Designing an antibody Fv against L-rhamnose mutarotase

The target was L-rhamnose mutarotase from Bacteroidota, possibly a single domain of it. The site spanned two helical stretches and their neighboring loops, with both charged and nonpolar side chains.

Target sequence: MKRFCLTLDLKNDPELIKTYEHYHSRQAIWPEVIEGIKACGIYSMDIYRADTRLAMILEAQDDFELDAGFAKMSELPRQKEWAALMNRFQQKPPFAKPGEHWVPMQQIFELYGE

Starting Fv: VH: QVQLQETGGGLVQPGGSMKISCVTSGFTFEDHFMSWVRQSPGKGLEWVAEIEDLSQGYTTYYAPSVKGRFTVSRDDSQNMVYLQMNNLRAEDTGIYYCAQIDYYSFTLEYWGQGTTVTVSS VL: DIVLTQTPLTLPVSPGQRATISCRASQSVSLFELSFLNWYQQKPGQPPKLLVHAASKLQSGVPARFSGSGSGTDFTLTIHPVEPEDFATYYCQQNLYIPYTFGGGTKLEIK

Predicted complex (target, then binder):
């Protein structure tokens, strides 16, 4: 099992932020989004927000790779439509490199690591 | 002074192919999504295609009427966006505009003057 | 696909009068307090020009005589008073769900 942490920002507008959170609620999330995540070997995905900063923690199968996995997901039903909708609310962090959107975060501490 | 200029339109036979281009200046092209919109007397304005920037992997979207036949692409080093149109039909006749998508509102803020594509025998 | 129906198709008015243009969407284009309904003006031989975004927010440089309102499925563009330069065709557009769609247009004509 692999664990990844990624970060992204939201546009700084209270109504956009509220709407983003609504679309991630149980009643508003598209079933195809859930199905796409599972089909790519992702076992869990949690998204947290502080102000305009998001943190995503995902756990996936041992052979999962970020770029290849998300590319595979993007070809599944309705994923492009979901991405287009999410673009209304999301923005890349100021430290994102060219071509980055969700930016992978470096793990700096692990309690039970060796 | 944002500028967009379409080129490459003309007359083409049904079933034929054509590639039109849009050169841009006056904004940071690589940070913007771009769109193609066409207009005809019979159908009015119709959104045709969209291409996102590099941060979104250059993802493309198409109207149902052109999906599978048209391909949008871009060259950030040349500030160019393209539309490859295959298997053209009479109903594809119209003026083709390229437009810059505003980052915040996703509206079509700046438009080119258009290039005319005529599909006729 | 979201169909936008504009009424009237042609609106004859005299300068100085009020013009009201309606756009009805086949399904809601609003999320909470946000509306994804925009208005464009087009004059002959020119590309469309954005006037209003988010139903009611005027673009920079657009005169205050233009106003947009509405939510959900029903939206209006109002011009009061109509000036000679306002005779043009007006289009609504939704940009919430792909495929994005335009209304059929309303031609504002001199009476």
């Amino acid at each position: 099992m692999k664990r990844f942490c990624l970060t992204l920002d939201l546009k700084n507008d209270p109504e956009l932020i509220k709407t983003y959170e609504h679309y991630h609620s149980r009643q508003a999330i598209w079933p195809e989004v859930i199905e796409g995540i599972k089909a790519c070997g992702i076992y869990s995905m949690d998204i947290y927000r502080a102000d305009t900063r998001l943190a995503m923690i995902l756990e996936a199968q041992d052979d999962f790779e970020l770029d290849a996995g998300f590319a595979k997901m993007s070809e599944l039903p309705r994923q492009k439509e979901w991405a287009a909708l999410m673009n209304r609310f999301q923005q890349k962090p100021p430290f994102a490199k060219p071509g980055e959107h969700w930016v992978p975060m470096q793990q700096i501490f692990e309690l039970y690591g060796e | 002074q944002v500028q967009l200029q379409e080129t490459g339109g003309g007359l083409v036979q049904p079933g034929g192919s054509m590639k039109i281009s849009c050169v841009t200046s006056g904004f940071t092209f690589e940070d913007h999504f771009m769109s193609w919109v066409r207009q005809s007397p019979g159908k009015g304005l119709e959104w045709v295609a969209e291409i996102e920037d590099l941060s979104q992997g250059y993802t493309t979207y198409y109207a149902p009427s052109v999906k599978g036949r048209f391909t949008v692409s871009r060259d950030d080093s040349q500030n160019m966006v393209y539309l490859q149109m295959n298997n053209l039909r009479a109903e594809d006749t119209g003026i083709y505009y390229c437009a810059q998508i505003d980052y915040y509102s996703f509206t079509l803020e700046y438009w080119g003057q258009g290039t005319t594509v005529t599909v006729s025998s | 696909d979201i169909v936008l129906t504009q009424t009237p198709l042609t609106l004859p008015v005299s300068p100085g009068q009020r013009a009201t243009i309606s756009c009805r969407a086949s399904q809601s284009v609003s999320l909470f307090e946000l509306s994804f309904l925009n208005w464009y003006q087009q004059k002959p031989g020119q590309p469309p020009k954005l006037l209003v975004h988010a139903a009611s927010k005027l673009q920079s440089g657009v005169p205050a005589r233009f106003s947009g309102s509405g939510s959900g499925t029903d939206f209006t563009l109002t011009i009061h008073p109509v000036e000679p330069e306002d005779f043009a065709t007006y289009y609504c557009q939704q940009n919430l769900y792909i495929p994005y769609t335009f209304g059929g247009g309303t031609k504002l004509e001199i009476k």

Numbering ran sequentially along each chain, without an antibody numbering scheme. All structures and binding effects here, however plausible, were computed and not measured. Each round changed the parent, the best design so far, and was compared with it.

Round 1 combined heavy-chain Y103->D and F106->Y, and was predicted to bind about as well as the parent, which was kept. Aspartate preserved the backbone hydrogen bond to target K11, a bond that needs no particular side chain, but lost the packing there. Tyrosine lay against target N87 and R88 as phenylalanine had.

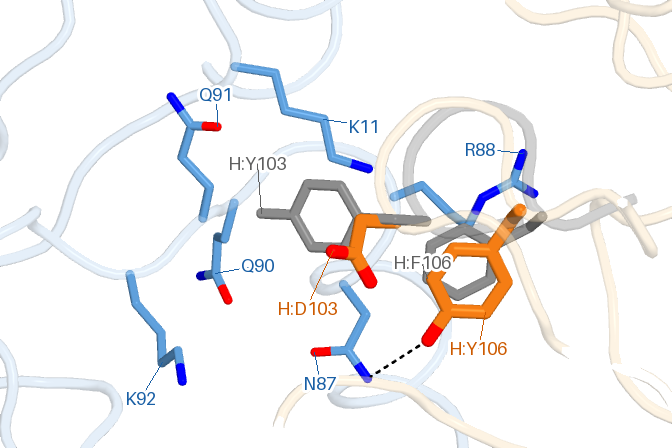
Heavy-chain Y103->D and F106->Y near target K11, N87 and R88, with old side chains gray, new ones orange and target residues blue. The close-ups each come from a single predicted structure, whose polar contacts are dashed; some don't hold up in repeat predictions, and the text doesn't count them.

Heavy-chain S55->Y and F106->L, in round 2, left predicted binding essentially unchanged and were not adopted. Tyrosine reached target K92, A96, K97 and P98 in a loop that serine had only grazed, and leucine still met N87 and R88. Losses elsewhere, including the hydrogen bond from light-chain Y100 to target R88, may have offset the added contact.

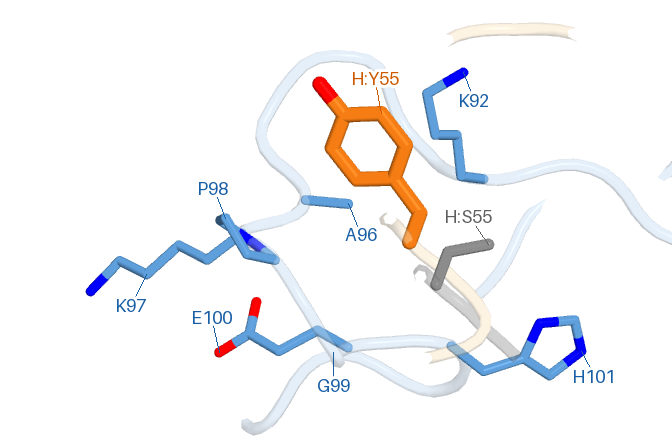
Heavy-chain S55->Y beside target K92 and A96 through H101.

In round 3, heavy-chain D31->Y and F106->E gave a predicted loss. Tyrosine found no lasting contact. Glutamate formed salt bridges with target K11 and R88 but gave up the packing on N87, which also lost its contacts with heavy-chain F33 and E52. Charge pairing may have been a poor substitute for nonpolar cover.

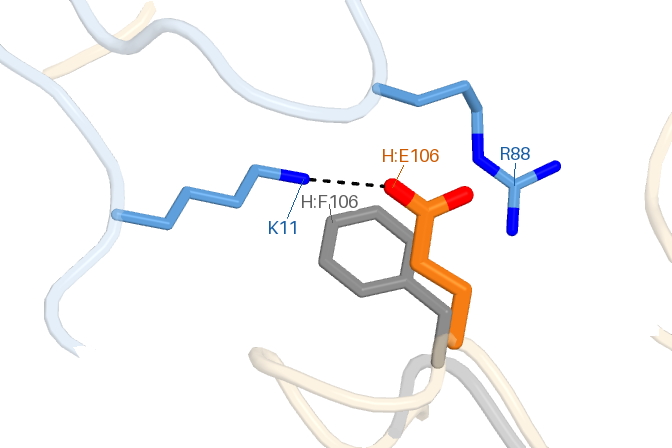
Heavy-chain F106->E with target K11 and R88, the old binder overlaid on the new pose.

Round 4 introduced light-chain F32->L and E33->D, which were expected to enhance affinity, and this design became the parent. Leucine covered target K18, T19 and H22 as the ring had. Glutamate had rested against target E15, whereas the shorter aspartate formed a salt bridge with K18. That pairing plausibly helped, although the like charge of E15 remained close.

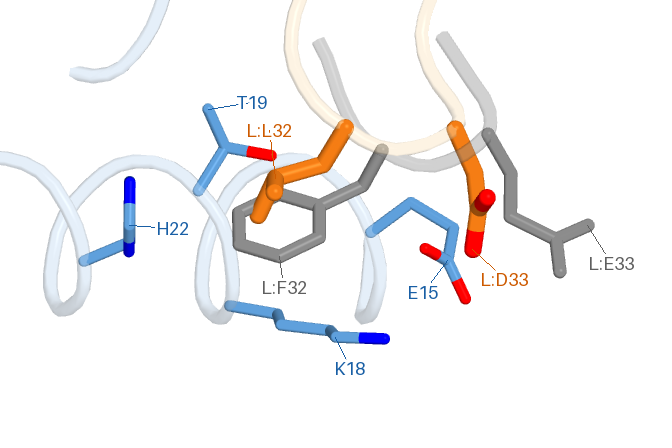
Light-chain F32->L and E33->D beside target E15, K18, T19 and H22.

With light-chain L32->V and L34->R, round 5 was predicted to bind far worse. No reliable pose emerged, so the new contacts could not be read. In the parent, these leucines had covered a target helix, L32 at K18, T19 and H22, and L34 at E15, L16 and T19. Shortening one and charging the other may have disrupted that fit.

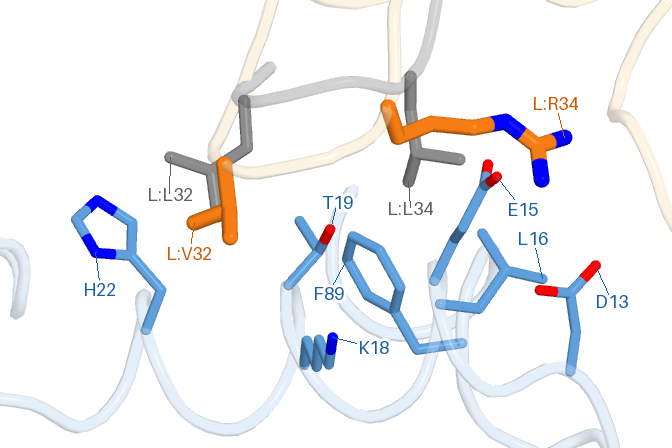
Light-chain L32->V and L34->R near target E15, L16, K18, T19 and H22.

Round 6, light-chain L34->I and F36->M, ranked worse. Isoleucine held on to target E15 and L16 but lost T19, while methionine still touched R88. Both remained hydrophobic, which suggested that shape mattered too: isoleucine branches nearer the backbone, and methionine lacks a flat face to set against arginine.

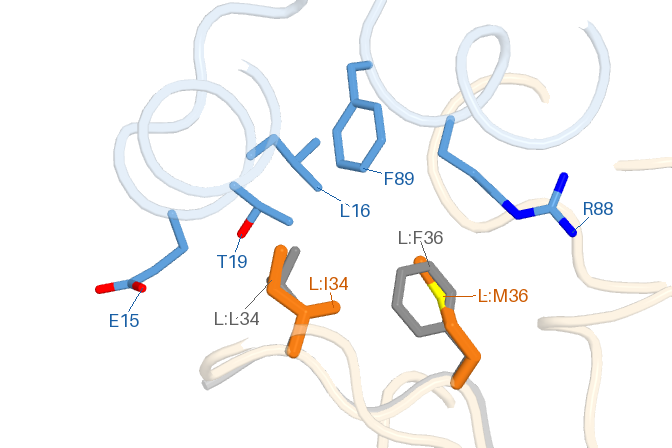
Light-chain L34->I and F36->M with target E15, L16, T19, R88 and F89.

Heavy-chain F106->Y and light-chain L32->S were expected to make a weaker binder in round 7. Tyrosine again kept the contacts with target N87 and R88, but serine only brushed K18 and T19 and no longer reached H22. Since the same tyrosine had appeared in the neutral round 1, serine was the likelier cause, though it was not tested alone.

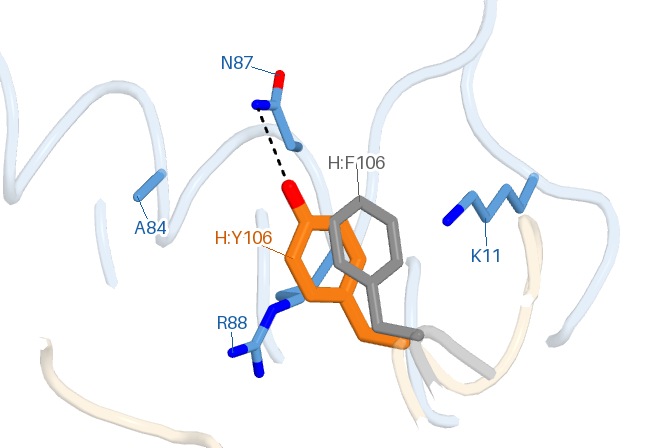
Heavy-chain F106->Y near target K11, A84, N87 and R88.

Round 8 paired heavy-chain T59->S with light-chain F36->D and was expected to reduce affinity. Serine, a methyl group smaller, lost the packing on target K80. Aspartate replaced ring packing on R88 with a salt bridge, while light-chain N95 lost its backbone hydrogen bond to that arginine and light-chain L34 left target E15 and T19. The new ion pair apparently did not repay these losses.

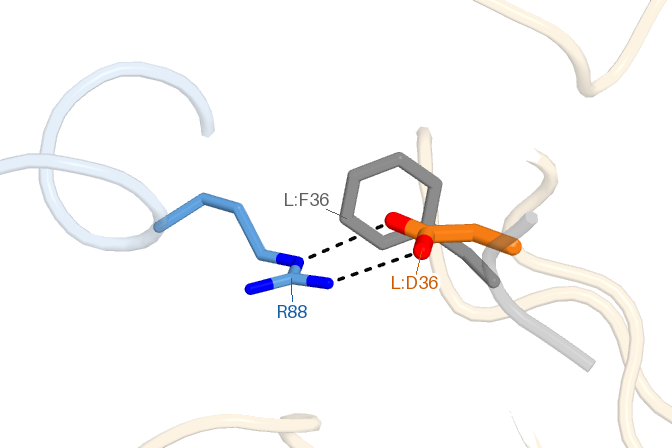
Light-chain F36->D beside target R88.

For heavy-chain Y104->L and light-chain L32->G, round 9 returned a large predicted loss. Leucine still lay against target K11, but the backbone hydrogen bond to it disappeared. Glycine, with no side chain, left K18, T19 and H22 without their partner. Either loss could have contributed.

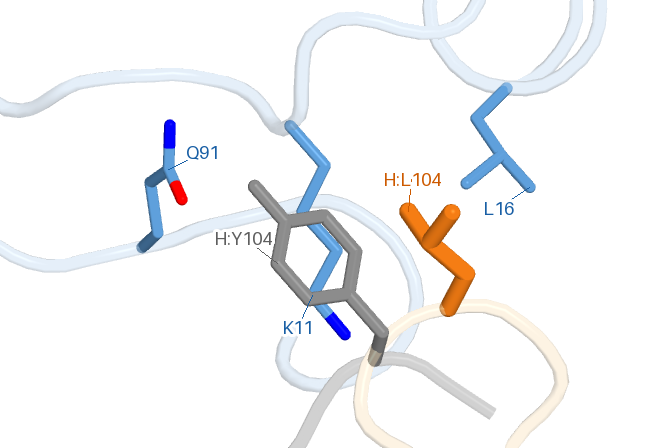
Heavy-chain Y104->L near target K11, L16 and Q91.

Round 10 brought heavy-chain G57->S and T59->I, a predicted gain that made this design the parent. Position 57 had no steady target contact before or after. Isoleucine met target K80 as threonine had, perhaps suiting the lysine's hydrocarbon stem better. Heavy-chain Y104 also regained packing on target L16, and light-chain N95 added packing on R88.

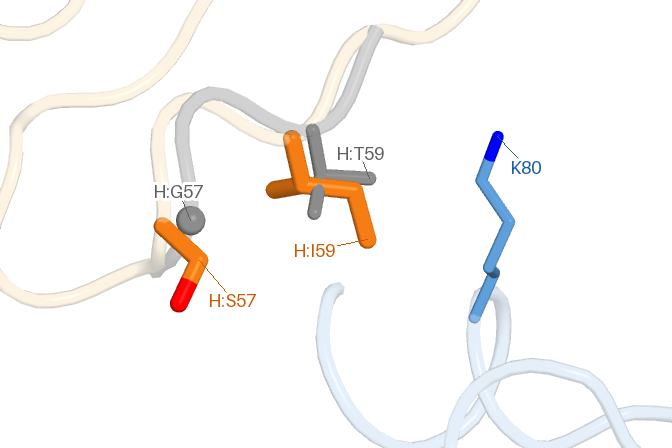
Heavy-chain G57->S and T59->I with target K80.

Light-chain L96->D and I98->V ranked far worse in round 11, and no dependable pose was obtained. The original residues had only skimmed the target, L96 at L85 and R88, and I98 at A84. Such slight contacts did not explain so large an effect, though these residues may have supported the shape of their own loop.

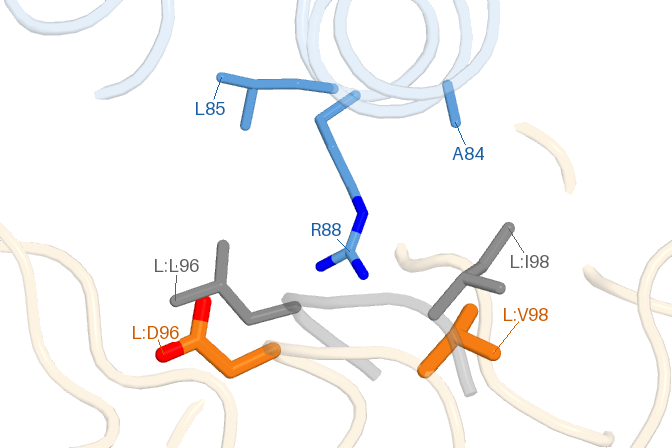
Light-chain L96->D and I98->V near target A84, L85 and R88.

In round 12, heavy-chain Y104->Q and light-chain L31->V were predicted to bind better, and both were carried forward. Glutamine gave up target D13 and L16 but kept both the packing and the backbone hydrogen bond at K11. Valine retained target T19 and Y23. The benefit may have been indirect: heavy-chain Y103 gained packing on target Q90, light-chain F36 reached target F89, and light-chain D33 was no longer close to target E15.

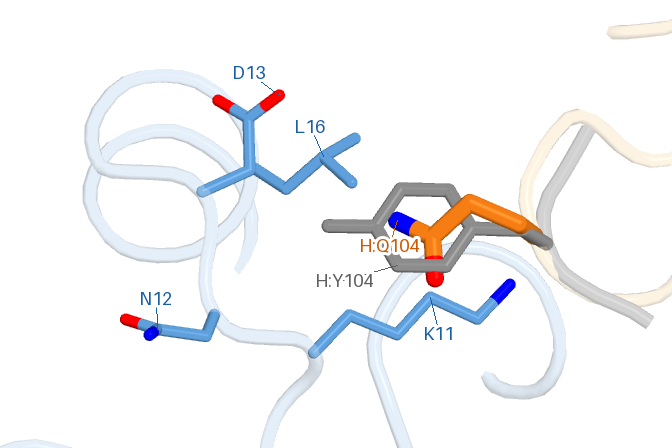
Heavy-chain Y104->Q with target K11, N12, D13 and L16.

Round 13, with heavy-chain Q56->N and Y103->T, was expected to be a weaker binder. Asparagine, one carbon shorter, lost the hydrogen bonds to target N87 and H101. Threonine kept only the backbone bond to K11, whereas tyrosine had also packed against K11, N87, Q90 and Q91 and bonded to the backbone of N87 and Q90. The ring had made fewer contacts in round 1, which may explain why its removal was tolerated then.

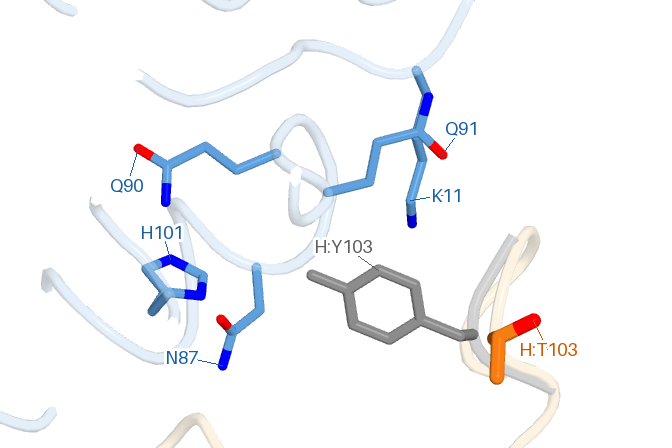
Heavy-chain Y103->T among target K11, N87, Q90, Q91 and H101.

Light-chain F36->H and Y100->V gave a large predicted loss in round 14. The smaller, more polar histidine hardly reached target R88 and lost F89. Valine dropped the tyrosine's faint contact with A84, and heavy-chain Y103 lost its hold on target Q90. The lost ring packing was a plausible cause, but was not isolated.

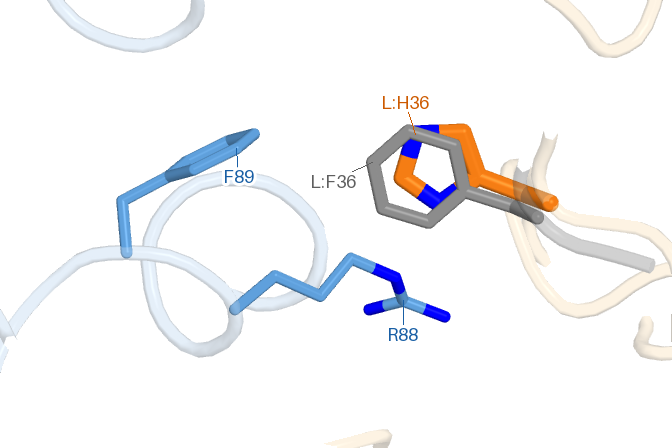
Light-chain F36->H beside target R88 and F89.

Round 15 tried heavy-chain S105->T and light-chain F36->Y, and was predicted to bind far worse. Neither residue at 105 made steady target contact. Tyrosine kept target R88 but lost F89, perhaps because its hydroxyl fitted poorly there. Heavy-chain Y103 also lost packing on target Q90 and Q91, so a shift in the heavy-chain loop could have shared the blame.

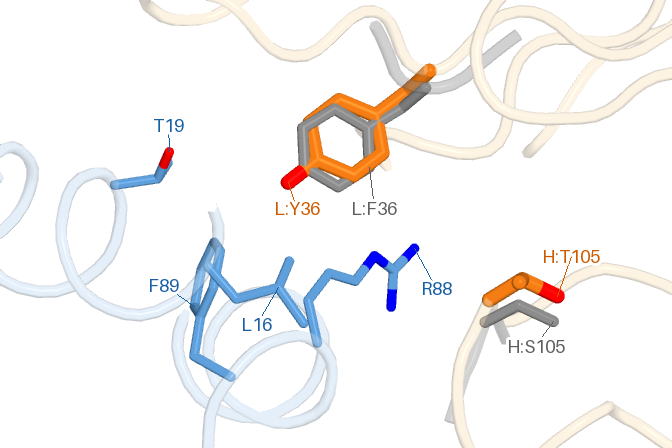
Light-chain F36->Y and heavy-chain S105->T near target L16, T19, R88 and F89.

Heavy-chain L54->K and S105->M, in round 16, ranked worse. Lysine touched target G99 as leucine had, and position 105 stayed out of contact, so the direct contacts explained little. Elsewhere, heavy-chain I59 lost target K80 and heavy-chain Y103 lost packing on target Q90.

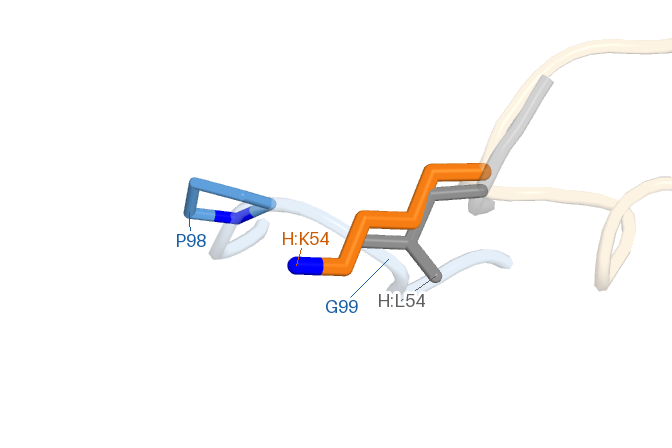
Heavy-chain L54->K beside target P98 and G99.

In round 17, heavy-chain S55->T and light-chain N95->D were expected to reduce affinity. Threonine settled against target G99 and E100, which serine had only grazed. Aspartate kept the packing and backbone bond at R88 and turned the other hydrogen bond into a salt bridge, but heavy-chain Y103 lost target Q90. That loss, or the cost of stripping water from a charge, may have outweighed the additions.

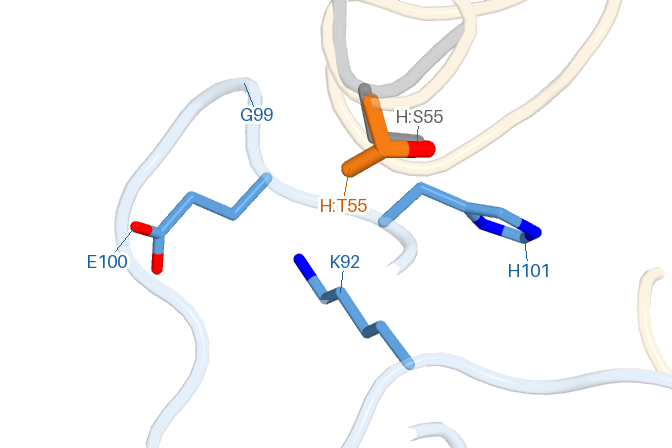
Heavy-chain S55->T near target K92, G99, E100 and H101.

The best design was that of round 12, carrying heavy-chain G57->S, T59->I and Y104->Q and light-chain L31->V, F32->L and E33->D. It was predicted to bind far better than the start, with a confidently modelled interface.

Final Fv: VH: QVQLQETGGGLVQPGGSMKISCVTSGFTFEDHFMSWVRQSPGKGLEWVAEIEDLSQSYITYYAPSVKGRFTVSRDDSQNMVYLQMNNLRAEDTGIYYCAQIDYQSFTLEYWGQGTTVTVSS VL: DIVLTQTPLTLPVSPGQRATISCRASQSVSVLDLSFLNWYQQKPGQPPKLLVHAASKLQSGVPARFSGSGSGTDFTLTIHPVEPEDFATYYCQQNLYIPYTFGGGTKLEIK

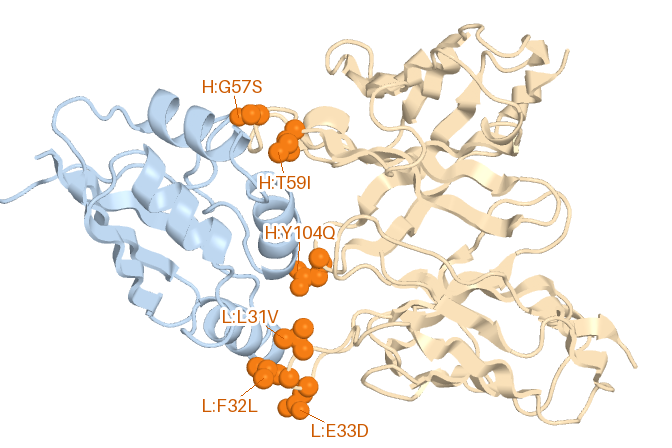
The final complex, with the target pale blue, the binder pale orange and side chains that differ from the start as orange spheres.

Because changes came in pairs, the preferences at single positions remained inferences. Along the target helix from E15 to Y23, the predictions favored nonpolar side chains, with valine at light-chain 31 and leucines at 32 and 34, plus aspartate at 33 to pair with target K18. Around target R88 they favored phenylalanine at light-chain 36, neutral asparagine at light-chain 95 and an uncharged, bulky residue at heavy-chain 106.

Elsewhere on the heavy chain, the predictions favored isoleucine at 59 against target K80, glutamine at 56 to reach target N87 and H101, tyrosine at 103 against target Q90 and Q91, and glutamine at 104 with its backbone bond to target K11. They disfavored very small residues at light-chain 32, replacing light-chain F36, and disturbing light-chain L96 and I98 together. Adding an acid opposite target R88 was also disfavored: each such design formed the salt bridge, and each was predicted to bind worse.